# Side-chain swaps in an antibody Fv against a putative pre-16S rRNA nuclease

The site on this bacterial target, a putative pre-16S rRNA nuclease, posed a problem of mixed chemistry. Across its helices, loops and a short stretch of strand, leucine, isoleucine, valine and methionine lay among lysine, arginine and aspartate. Covering nonpolar side chains is generally favorable, but taking water away from a charge is costly unless a partner replaces it, and a binder here had to manage both.

Target sequence: MRIMSLDYGDKRIGVAVSDEQGSIAGPLTVIQRESMKKDLQRINELVETYGVARLVVGLPLNMDGSRGETAAKVEKFVNRLKGRVKVPVVYWDERLTSKIAANTLREANARKTRETGTLDKMAAVIILQSYLDQHD

Starting Fv: VH: QVQLVQSGAEVKKPGSSVKVSCKASGYSVYFLFLEWVRQAPGQGLEWMGIIIAIFDITDYNQRFKGRVTITADESTSTAYMELSSLRSEDTAVYYCARMFISKAMSLDLWGQGTLVTVSS VL: DIVMTQTPLSLSVTPGQPASISCRSSQSLLYGGYINVLHWYLQKPGQSPQLLIYEASNRASGVPDRFSGSGSGTDFTLKISRVEAEDVGVYYCMQIWGVPTTFGQGTKLEIK

Co-folded model of the target and the binder:
Amino acid sequence: MRIMSLDYGDKRIGVAVSDEQGSIAGPLTVIQRESMKKDLQRINELVETYGVARLVVGLPLNMDGSRGETAAKVEKFVNRLKGRVKVPVVYWDERLTSKIAANTLREANARKTRETGTLDKMAAVIILQSYLDQHD
Amino acid sequence: QVQLVQSGAEVKKPGSSVKVSCKASGYSVYFLFLEWVRQAPGQGLEWMGIIIAIFDITDYNQRFKGRVTITADESTSTAYMELSSLRSEDTAVYYCARMFISKAMSLDLWGQGTLVTVSS
Amino acid sequence: DIVMTQTPLSLSVTPGQPASISCRSSQSLLYGGYINVLHWYLQKPGQSPQLLIYEASNRASGVPDRFSGSGSGTDFTLKISRVEAEDVGVYYCMQIWGVPTTFGQGTKLEIK
Repeated sequence: MRIMSLDYGDKRIGVAVSDEQGSIAGPLTVIQRESMKKDLQRINELVETYGVARLVVGLPLNMDGSRGETAAKVEKFVNRLKGRVKVPVVYWDERLTSKIAANTLREANARKTRETGTLDKMAAVIILQSYLDQHD
Repeated sequence: QVQLVQSGAEVKKPGSSVKVSCKASGYSVYFLFLEWVRQAPGQGLEWMGIIIAIFDITDYNQRFKGRVTITADESTSTAYMELSSLRSEDTAVYYCARMFISKAMSLDLWGQGTLVTVSS
Repeated sequence: DIVMTQTPLSLSVTPGQPASISCRSSQSLLYGGYINVLHWYLQKPGQSPQLLIYEASNRASGVPDRFSGSGSGTDFTLKISRVEAEDVGVYYCMQIWGVPTTFGQGTKLEIK
């Protein structure tokens, strides 16, 4: 079964998808955000095209485990997403994921990455791979 | 199930280079987070570097001062570690290993190792 | 570099007896106040290292429950409740908090 992850952002949403066995995460695309309606439609199209059985959405909690403004935005988005897609949507805790991703990148070309969406896709892959490793 | 299979043992002269390969069965190494670690005879483990090919990320232990190059070839699903300007002190077993992201980047899968002997 | 110091460097144990190995880091490995980025490996004779304990205290898949890890921050311990002949090898702690990744010197476990 394929699993898809989303790295939600204000301007872009990073998307990753697993292989059919649900073992290895790979980058898929970056959604340039337009409107809530169009963004949700694009996600549903990807879910159907790739035969996705579950969506995993990163939840950017504060390091103490509390919910900040960004986490609230994600929860609002996911609430609408659950009404649009026919597959389960679950959260994944990003706290460890964000720190490890930063260390792995090593000051990698962050300006260039933001412009091309590479960092968004990498974040989505890290979310998905972390989920797969815990649930395999 | 993923397995990492490395190239065979090599004997090299000082000043030459060696290129050790690492191939994942059933998956492309292009999508894996791979590290390279070496172990001199009777010694401990020494980290050499990391590659995340899908994001064009590599990083190296500064102890090697640019003598190490880590690459991946998507078409053959093979990663490589090349060490140049070899010295007798580079005689070691060289390992590739996969990082397990959800387990704090632990190295949960290791290749069988490649012995490189540097002697005149 | 983060220095990882293991003690003892060599340990000789009668089968069935407990063993304990200490690992100390030159700085805290506690990520975000919650997760210790410290892993333990066993290298059996003639083999590649294998993951034994991850995040200081979690056993890797297939690792017997006689192995346990504990500690936090800078001081970590690996314990074997009853040593068996198959436990012979060299034990390494590893940190991946900082770059470069570093290992302890290794602790060689032998059977008396």

All structures and changes in binding described here were computed, and none was checked by measurement. Residues were numbered sequentially along each chain, with no antibody numbering scheme. A script chose the swaps, and each variant was compared with the template, meaning the best design up to that point.

## Variant 1: heavy-chain I57->L

The model's output for heavy-chain I57->L was essentially unaltered binding to the target. The starting Fv could not be placed on the target with confidence, so the original isoleucine in CDR-H2 had no contacts to compare. In the variant, leucine rested against target L105. The two isomers differ only in where they branch, which may explain why this nonpolar contact brought no clear advantage. The template kept isoleucine.

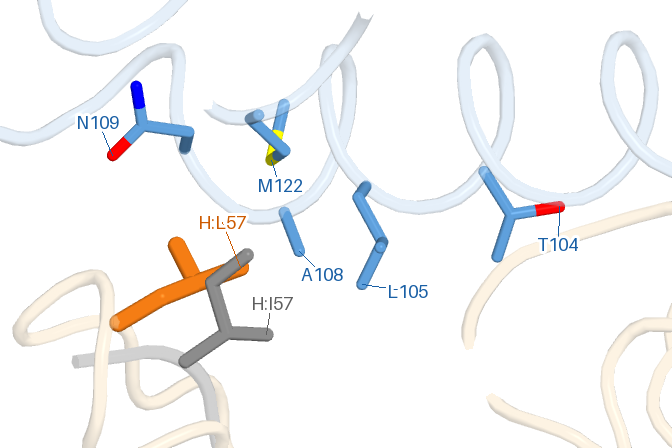
Heavy-chain I57->L is shown with the old side chain in gray, the new one in orange, and target residues including T104, L105 and M122 in blue. Throughout, dashed lines are the polar contacts of just the one model drawn; the description keeps to bonds found in a majority of the models.

## Variant 2: light-chain Y31->E

Adding light-chain Y31->E to the binder was expected to make binding weaker. The swap replaced an aromatic ring in CDR-L1 with a flexible, negatively charged side chain. Neither design had a reliable pose, so no particular contact could be blamed. Loss of the ring's broad surface and the cost of desolvating a carboxylate were both plausible causes. The swap was dropped.

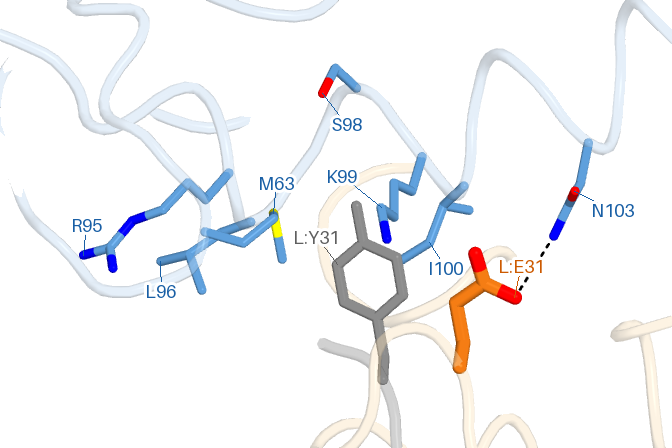
Light-chain Y31->E is shown with target residues including M63, R95, L96 and K99.

## Variant 3: light-chain Y31->D

The prediction flagged light-chain Y31->D as a possible affinity loss. Aspartate brought the same charge as glutamate on a shorter arm, and the binding geometry again remained uncertain. Since both acids fared worse than tyrosine, the charge or the missing ring seemed a likelier cause than the reach of the acid. Tyrosine stayed in the template.

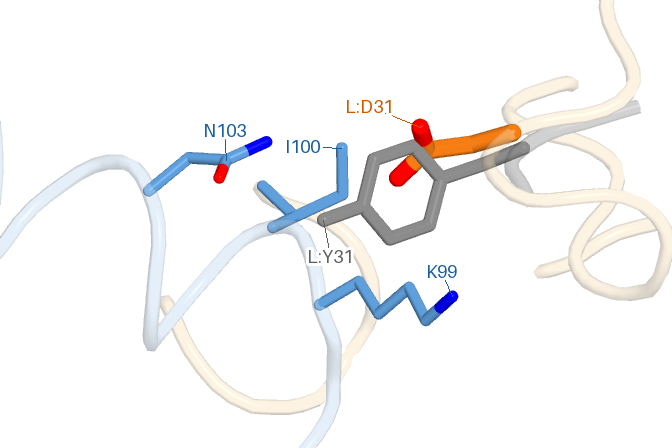
Light-chain Y31->D is shown with target K99, I100 and N103, with the old binder superimposed on the new pose.

## Variant 4: heavy-chain F31->W

Modelled binding was about the same after heavy-chain F31->W. Tryptophan kept this CDR-H1 position aromatic while adding a second ring and a hydrogen-bond donor. There was no trustworthy placement before or after, so the result suggested only that the extra bulk was tolerated without benefit. Phenylalanine was retained.

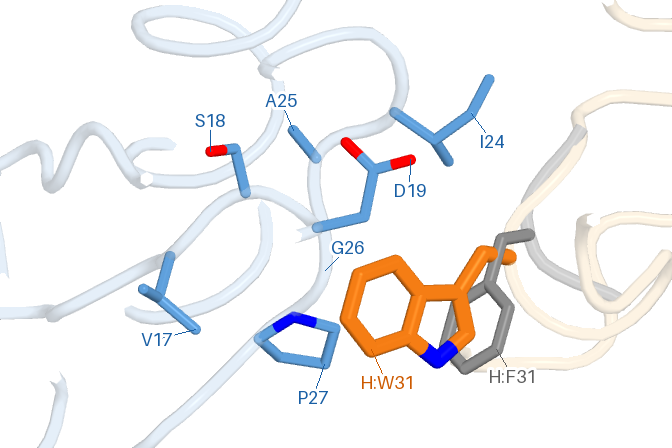
Heavy-chain F31->W is drawn with target residues including I24, A25, G26 and P27.

## Variant 5: heavy-chain Y27->F

With heavy-chain Y27->F added, binding was predicted to be little different. This CDR-H1 swap removed the hydroxyl and left the ring. Contacts could not be assigned for either design, but the outcome gave no sign that the hydroxyl mattered in this template. The swap was not carried forward.

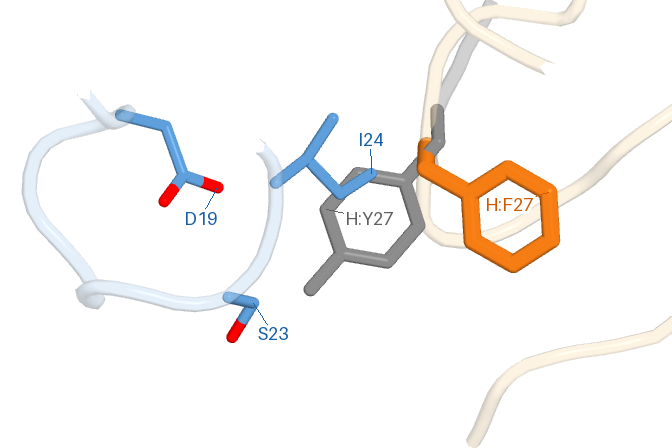
Heavy-chain Y27->F is drawn with target D19, S23 and I24.

## Variant 6: heavy-chain I101->H

Heavy-chain I101->H drew a computed flag for a possible loss of affinity. A nonpolar, branched side chain in CDR-H3 became a polar imidazole ring, and neither version settled into a dependable pose. One reading was that the position preferred a hydrophobic surface, since histidine's nitrogens need hydrogen-bond partners when buried. Histidine was not adopted.

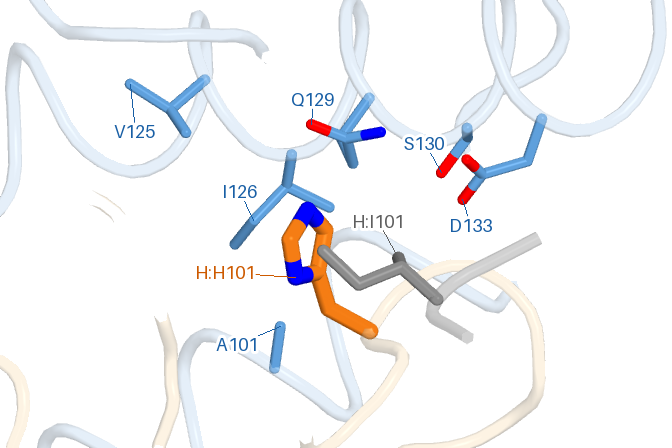
Heavy-chain I101->H appears with target residues including I126, Q129, S130 and D133.

## Variant 7: heavy-chain F100->Y

For heavy-chain F100->Y, the model returned roughly unchanged binding. The swap added a hydroxyl to the tip of a CDR-H3 ring. With both poses unresolved, there was no way to tell whether that group found a partner or simply faced water. Either ring appeared acceptable, and the template stayed as it was.

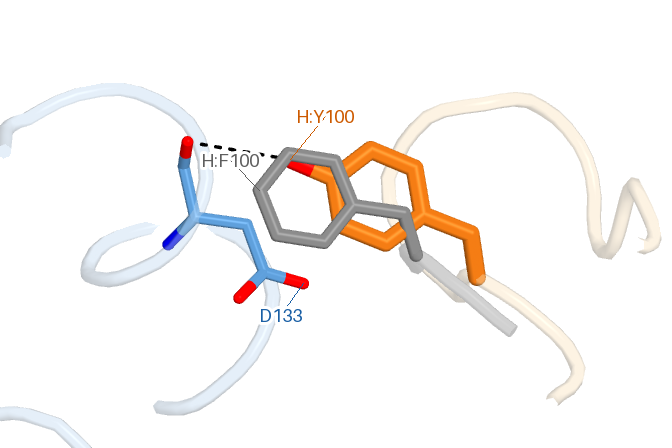
Heavy-chain F100->Y appears with target D133.

## Variant 8: heavy-chain F55->T

Putting heavy-chain F55->T into the binder was predicted to weaken binding. Threonine is small, branched and partly polar, and it offered much less nonpolar surface than the CDR-H2 phenylalanine it replaced. A poorer fit was a reasonable inference, although neither design was positioned firmly enough to show one. The swap was set aside.

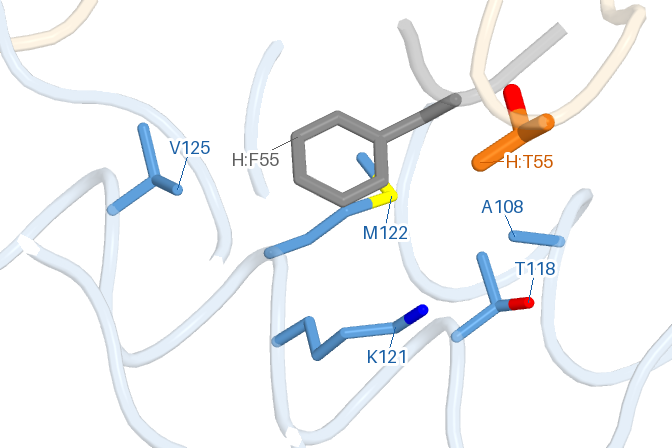
Heavy-chain F55->T is shown with target A108, T118, K121, M122 and V125.

## Variant 9: heavy-chain F55->W

The computed flag on heavy-chain F55->W was a possible affinity loss. The pose was still uncertain, so contacts offered no explanation. Both a smaller polar residue and a larger aromatic one had now fallen short of phenylalanine, which suggested that the position was sensitive to size and shape, and that aromatic character alone was insufficient. The template kept phenylalanine.

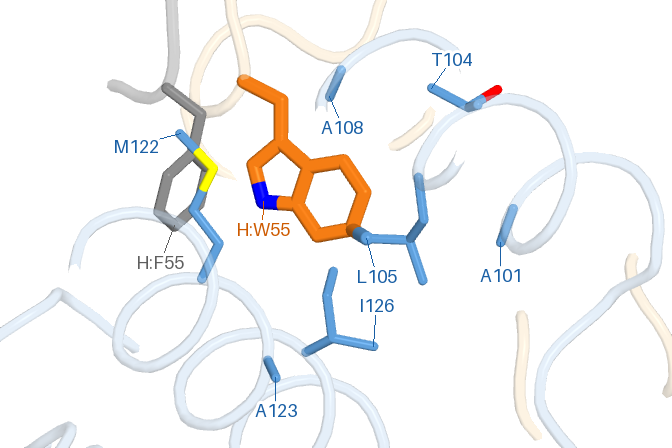
Heavy-chain F55->W is shown with target residues including T104, L105, M122 and I126.

## Variant 10: heavy-chain I54->M

The model's output for heavy-chain I54->M was greatly improved binding to the target. The template had lacked a reliable pose, whereas this variant had a defined one, with the CDR-H2 methionine lying against target P27 on a strand and V125 on a helix.

Isoleucine branches close to the backbone, while methionine is longer, unbranched and flexible. That reach may have let it fit across two nonpolar side chains that isoleucine could not comfortably meet, though an effect on the loop's shape was also possible. This variant became the template.

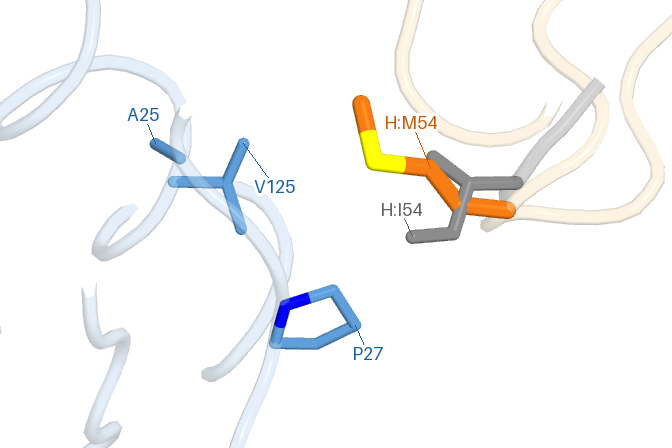
Heavy-chain I54->M is drawn with target A25, P27 and V125.

## Variant 11: light-chain I35->F

Adding light-chain I35->F was expected to make binding tighter. Isoleucine in CDR-L1 had touched target L96 and I100. Phenylalanine kept both contacts and extended to target M63 and R95, so the broader ring probably covered this largely nonpolar patch more fully. Even arginine can offer a ring useful surface, through its carbon chain and flat charged head.

Elsewhere, heavy-chain D59 lost its salt bridge with target R111, and light-chain Y34 lost its hydrogen bonds to the backbone of target M63 and D64. The added packing apparently outweighed these losses, and the swap joined heavy-chain M54 in the template.

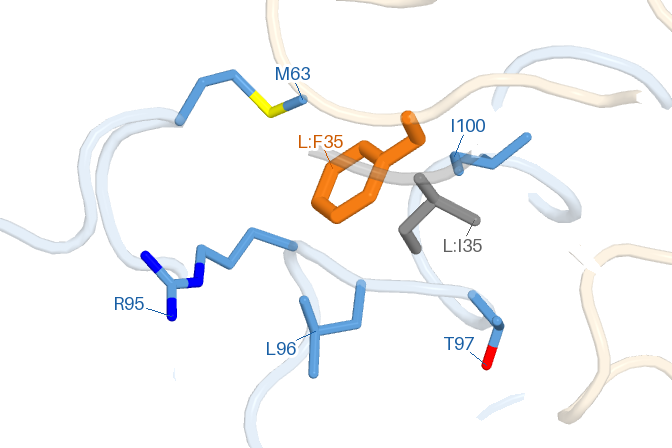
Light-chain I35->F is drawn with target M63, R95, L96, T97 and I100.

## Variant 12: heavy-chain F100->D

The prediction marked heavy-chain F100->D as a possible loss of affinity. Phenylalanine had only grazed target D133, and aspartate put a second negative charge close to it. Heavy-chain S102 also lost contact with target S130, while heavy-chain F55 gained contact with target T118.

Repulsion between the carboxylates was the simplest explanation, and it agreed with the earlier tolerance of uncharged tyrosine here. Even a position with little direct contact could apparently do harm through its charge. The swap was rejected.

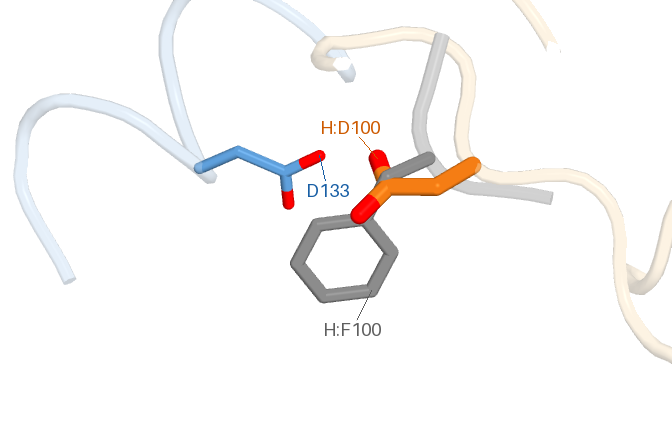
Heavy-chain F100->D appears with target D133.

## Variant 13: heavy-chain I101->F

Modelled binding improved with heavy-chain I101->F. Isoleucine had reached only target I126, whereas phenylalanine met I100, I126, Q129 and S130, spanning two helical stretches of the target. Next door, heavy-chain F100 came to rest against target D133.

Histidine had fared worse at this position, although in an earlier template, so a ring alone did not seem to be enough. Together the variants pointed to a preference for a large, nonpolar face that could cover both target isoleucines. The swap was carried into the template.

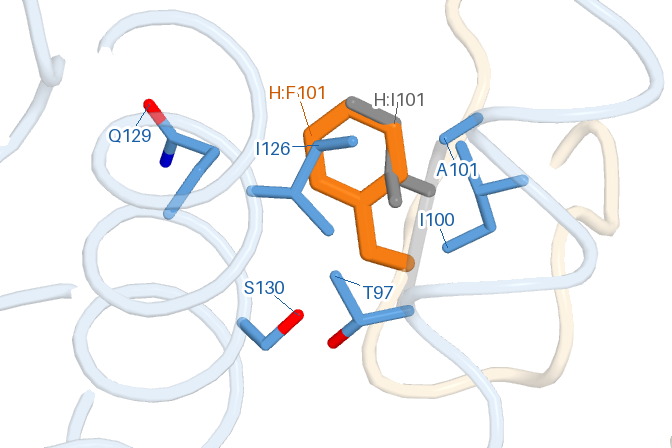
Heavy-chain I101->F appears with target residues including I100, I126, Q129 and S130.

## Variant 14: heavy-chain S102->T

Introducing heavy-chain S102->T was predicted to make no real difference to binding. Serine in CDR-H3 had sat against target S130, and threonine did the same. The hydroxyl was preserved and the added methyl group found no new partner, which fitted a position where either small polar residue would serve. Serine remained.

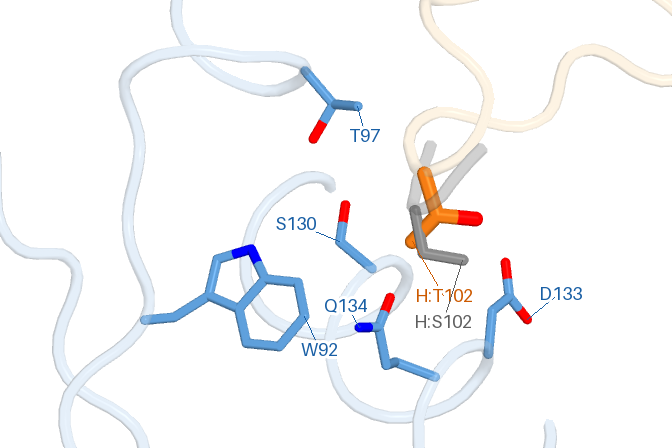
Heavy-chain S102->T is shown with target residues including S130, D133 and Q134.

## Variant 15: light-chain E55->V

Light-chain E55->V was flagged in the prediction as possibly neutral for affinity. Glutamate in CDR-L2 had made only glancing contact with target L96, and valine fitted against it more fully. Heavy-chain F33 gained contact with target L105, heavy-chain I52 moved from target T104 to L105, and heavy-chain F101 exchanged target I100 for A101. The salt bridge between heavy-chain D59 and target R106 was lost.

A better local match to leucine thus seemed to be offset by trades across the interface. The template kept glutamate.

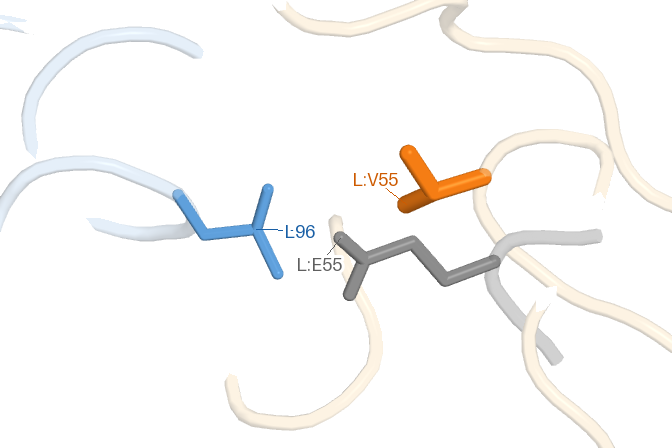
Light-chain E55->V is shown with target L96.

## Variant 16: light-chain W97->R

The model reported about the same binding for light-chain W97->R. Tryptophan in CDR-L3 had lain against target K99 and formed a backbone hydrogen bond with it. Arginine, which shares lysine's positive charge, held no consistent contact with the target, and the pose shifted.

In the new arrangement, heavy-chain F33 met target M122, heavy-chain M105 met target A101, and light-chain Y31 hydrogen-bonded to target N103. In exchange, heavy-chain I52 left target T104, heavy-chain F101 left target Q129, and heavy-chain D59 lost its salt bridge with target R106. The even outcome may have reflected compensation, so it did not establish that tryptophan contributed nothing. The swap was not kept.

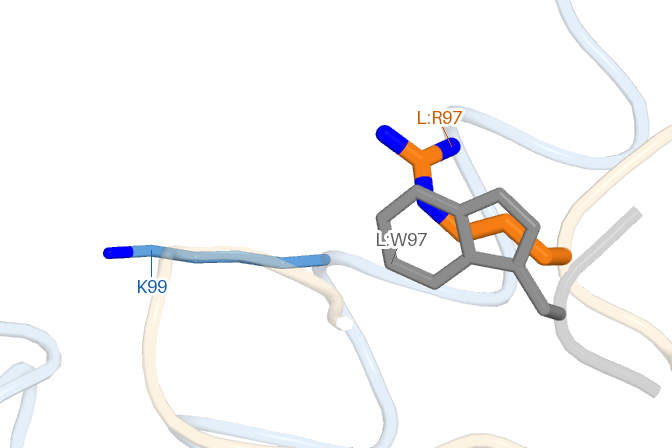
Light-chain W97->R is drawn with target K99.

## The final template and what the target favored

The best design overall carried heavy-chain I54->M, light-chain I35->F and heavy-chain I101->F. Its predicted binding was far better than that of the starting Fv, and its interface was modelled with confidence.

Final Fv: VH: QVQLVQSGAEVKKPGSSVKVSCKASGYSVYFLFLEWVRQAPGQGLEWMGIIIAMFDITDYNQRFKGRVTITADESTSTAYMELSSLRSEDTAVYYCARMFFSKAMSLDLWGQGTLVTVSS VL: DIVMTQTPLSLSVTPGQPASISCRSSQSLLYGGYFNVLHWYLQKPGQSPQLLIYEASNRASGVPDRFSGSGSGTDFTLKISRVEAEDVGVYYCMQIWGVPTTFGQGTKLEIK

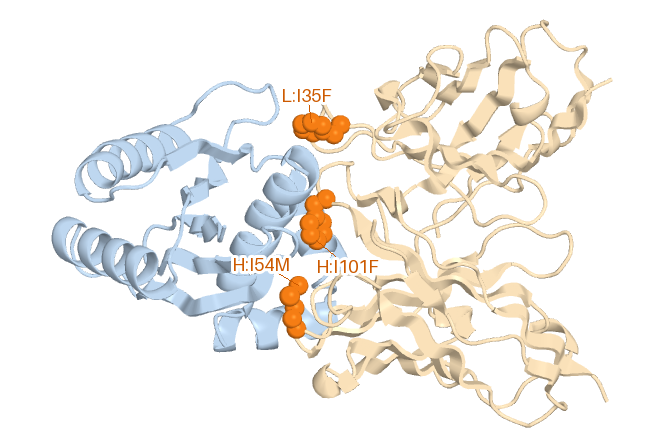
The whole final complex is shown with the target in pale blue, the binder in pale orange, and the side chains that differ from the start as orange spheres.

The predictions favored well-fitted nonpolar side chains in three regions. In CDR-H2, flexible heavy-chain M54 lay on target V125, while heavy-chain F55 covered target P27, T118, K121, M122 and V125. In CDR-H3, heavy-chain F101 bridged target I100 and I126, which heavy-chain F33 in CDR-H1 also touched. In CDR-L1, the rings of light-chain Y31 and F35 shared target M63 and L96. Beyond these regions, heavy-chain Y27, F31 and L32 gathered around target I24.

Polar contacts completed the modelled interface. Heavy-chain D59 and R98 formed salt bridges with target R106 and D133, respectively, and light-chain I96, W97 and V99 made backbone hydrogen bonds to target N103, K99 and R106, in that order. No variant isolated the value of these bonds.

The predictions argued against acids at light-chain 31, aspartate at heavy-chain 100 near target D133, histidine at heavy-chain 101, and threonine or tryptophan at heavy-chain 55. Conservative swaps at heavy-chain 27, 31, 57, 100 and 102 made little difference, though all but the last were judged against a template with an uncertain pose. The favored combination was methionine at heavy-chain 54, phenylalanine at heavy-chain 55 and 101 and light-chain 35, and tyrosine at light-chain 31.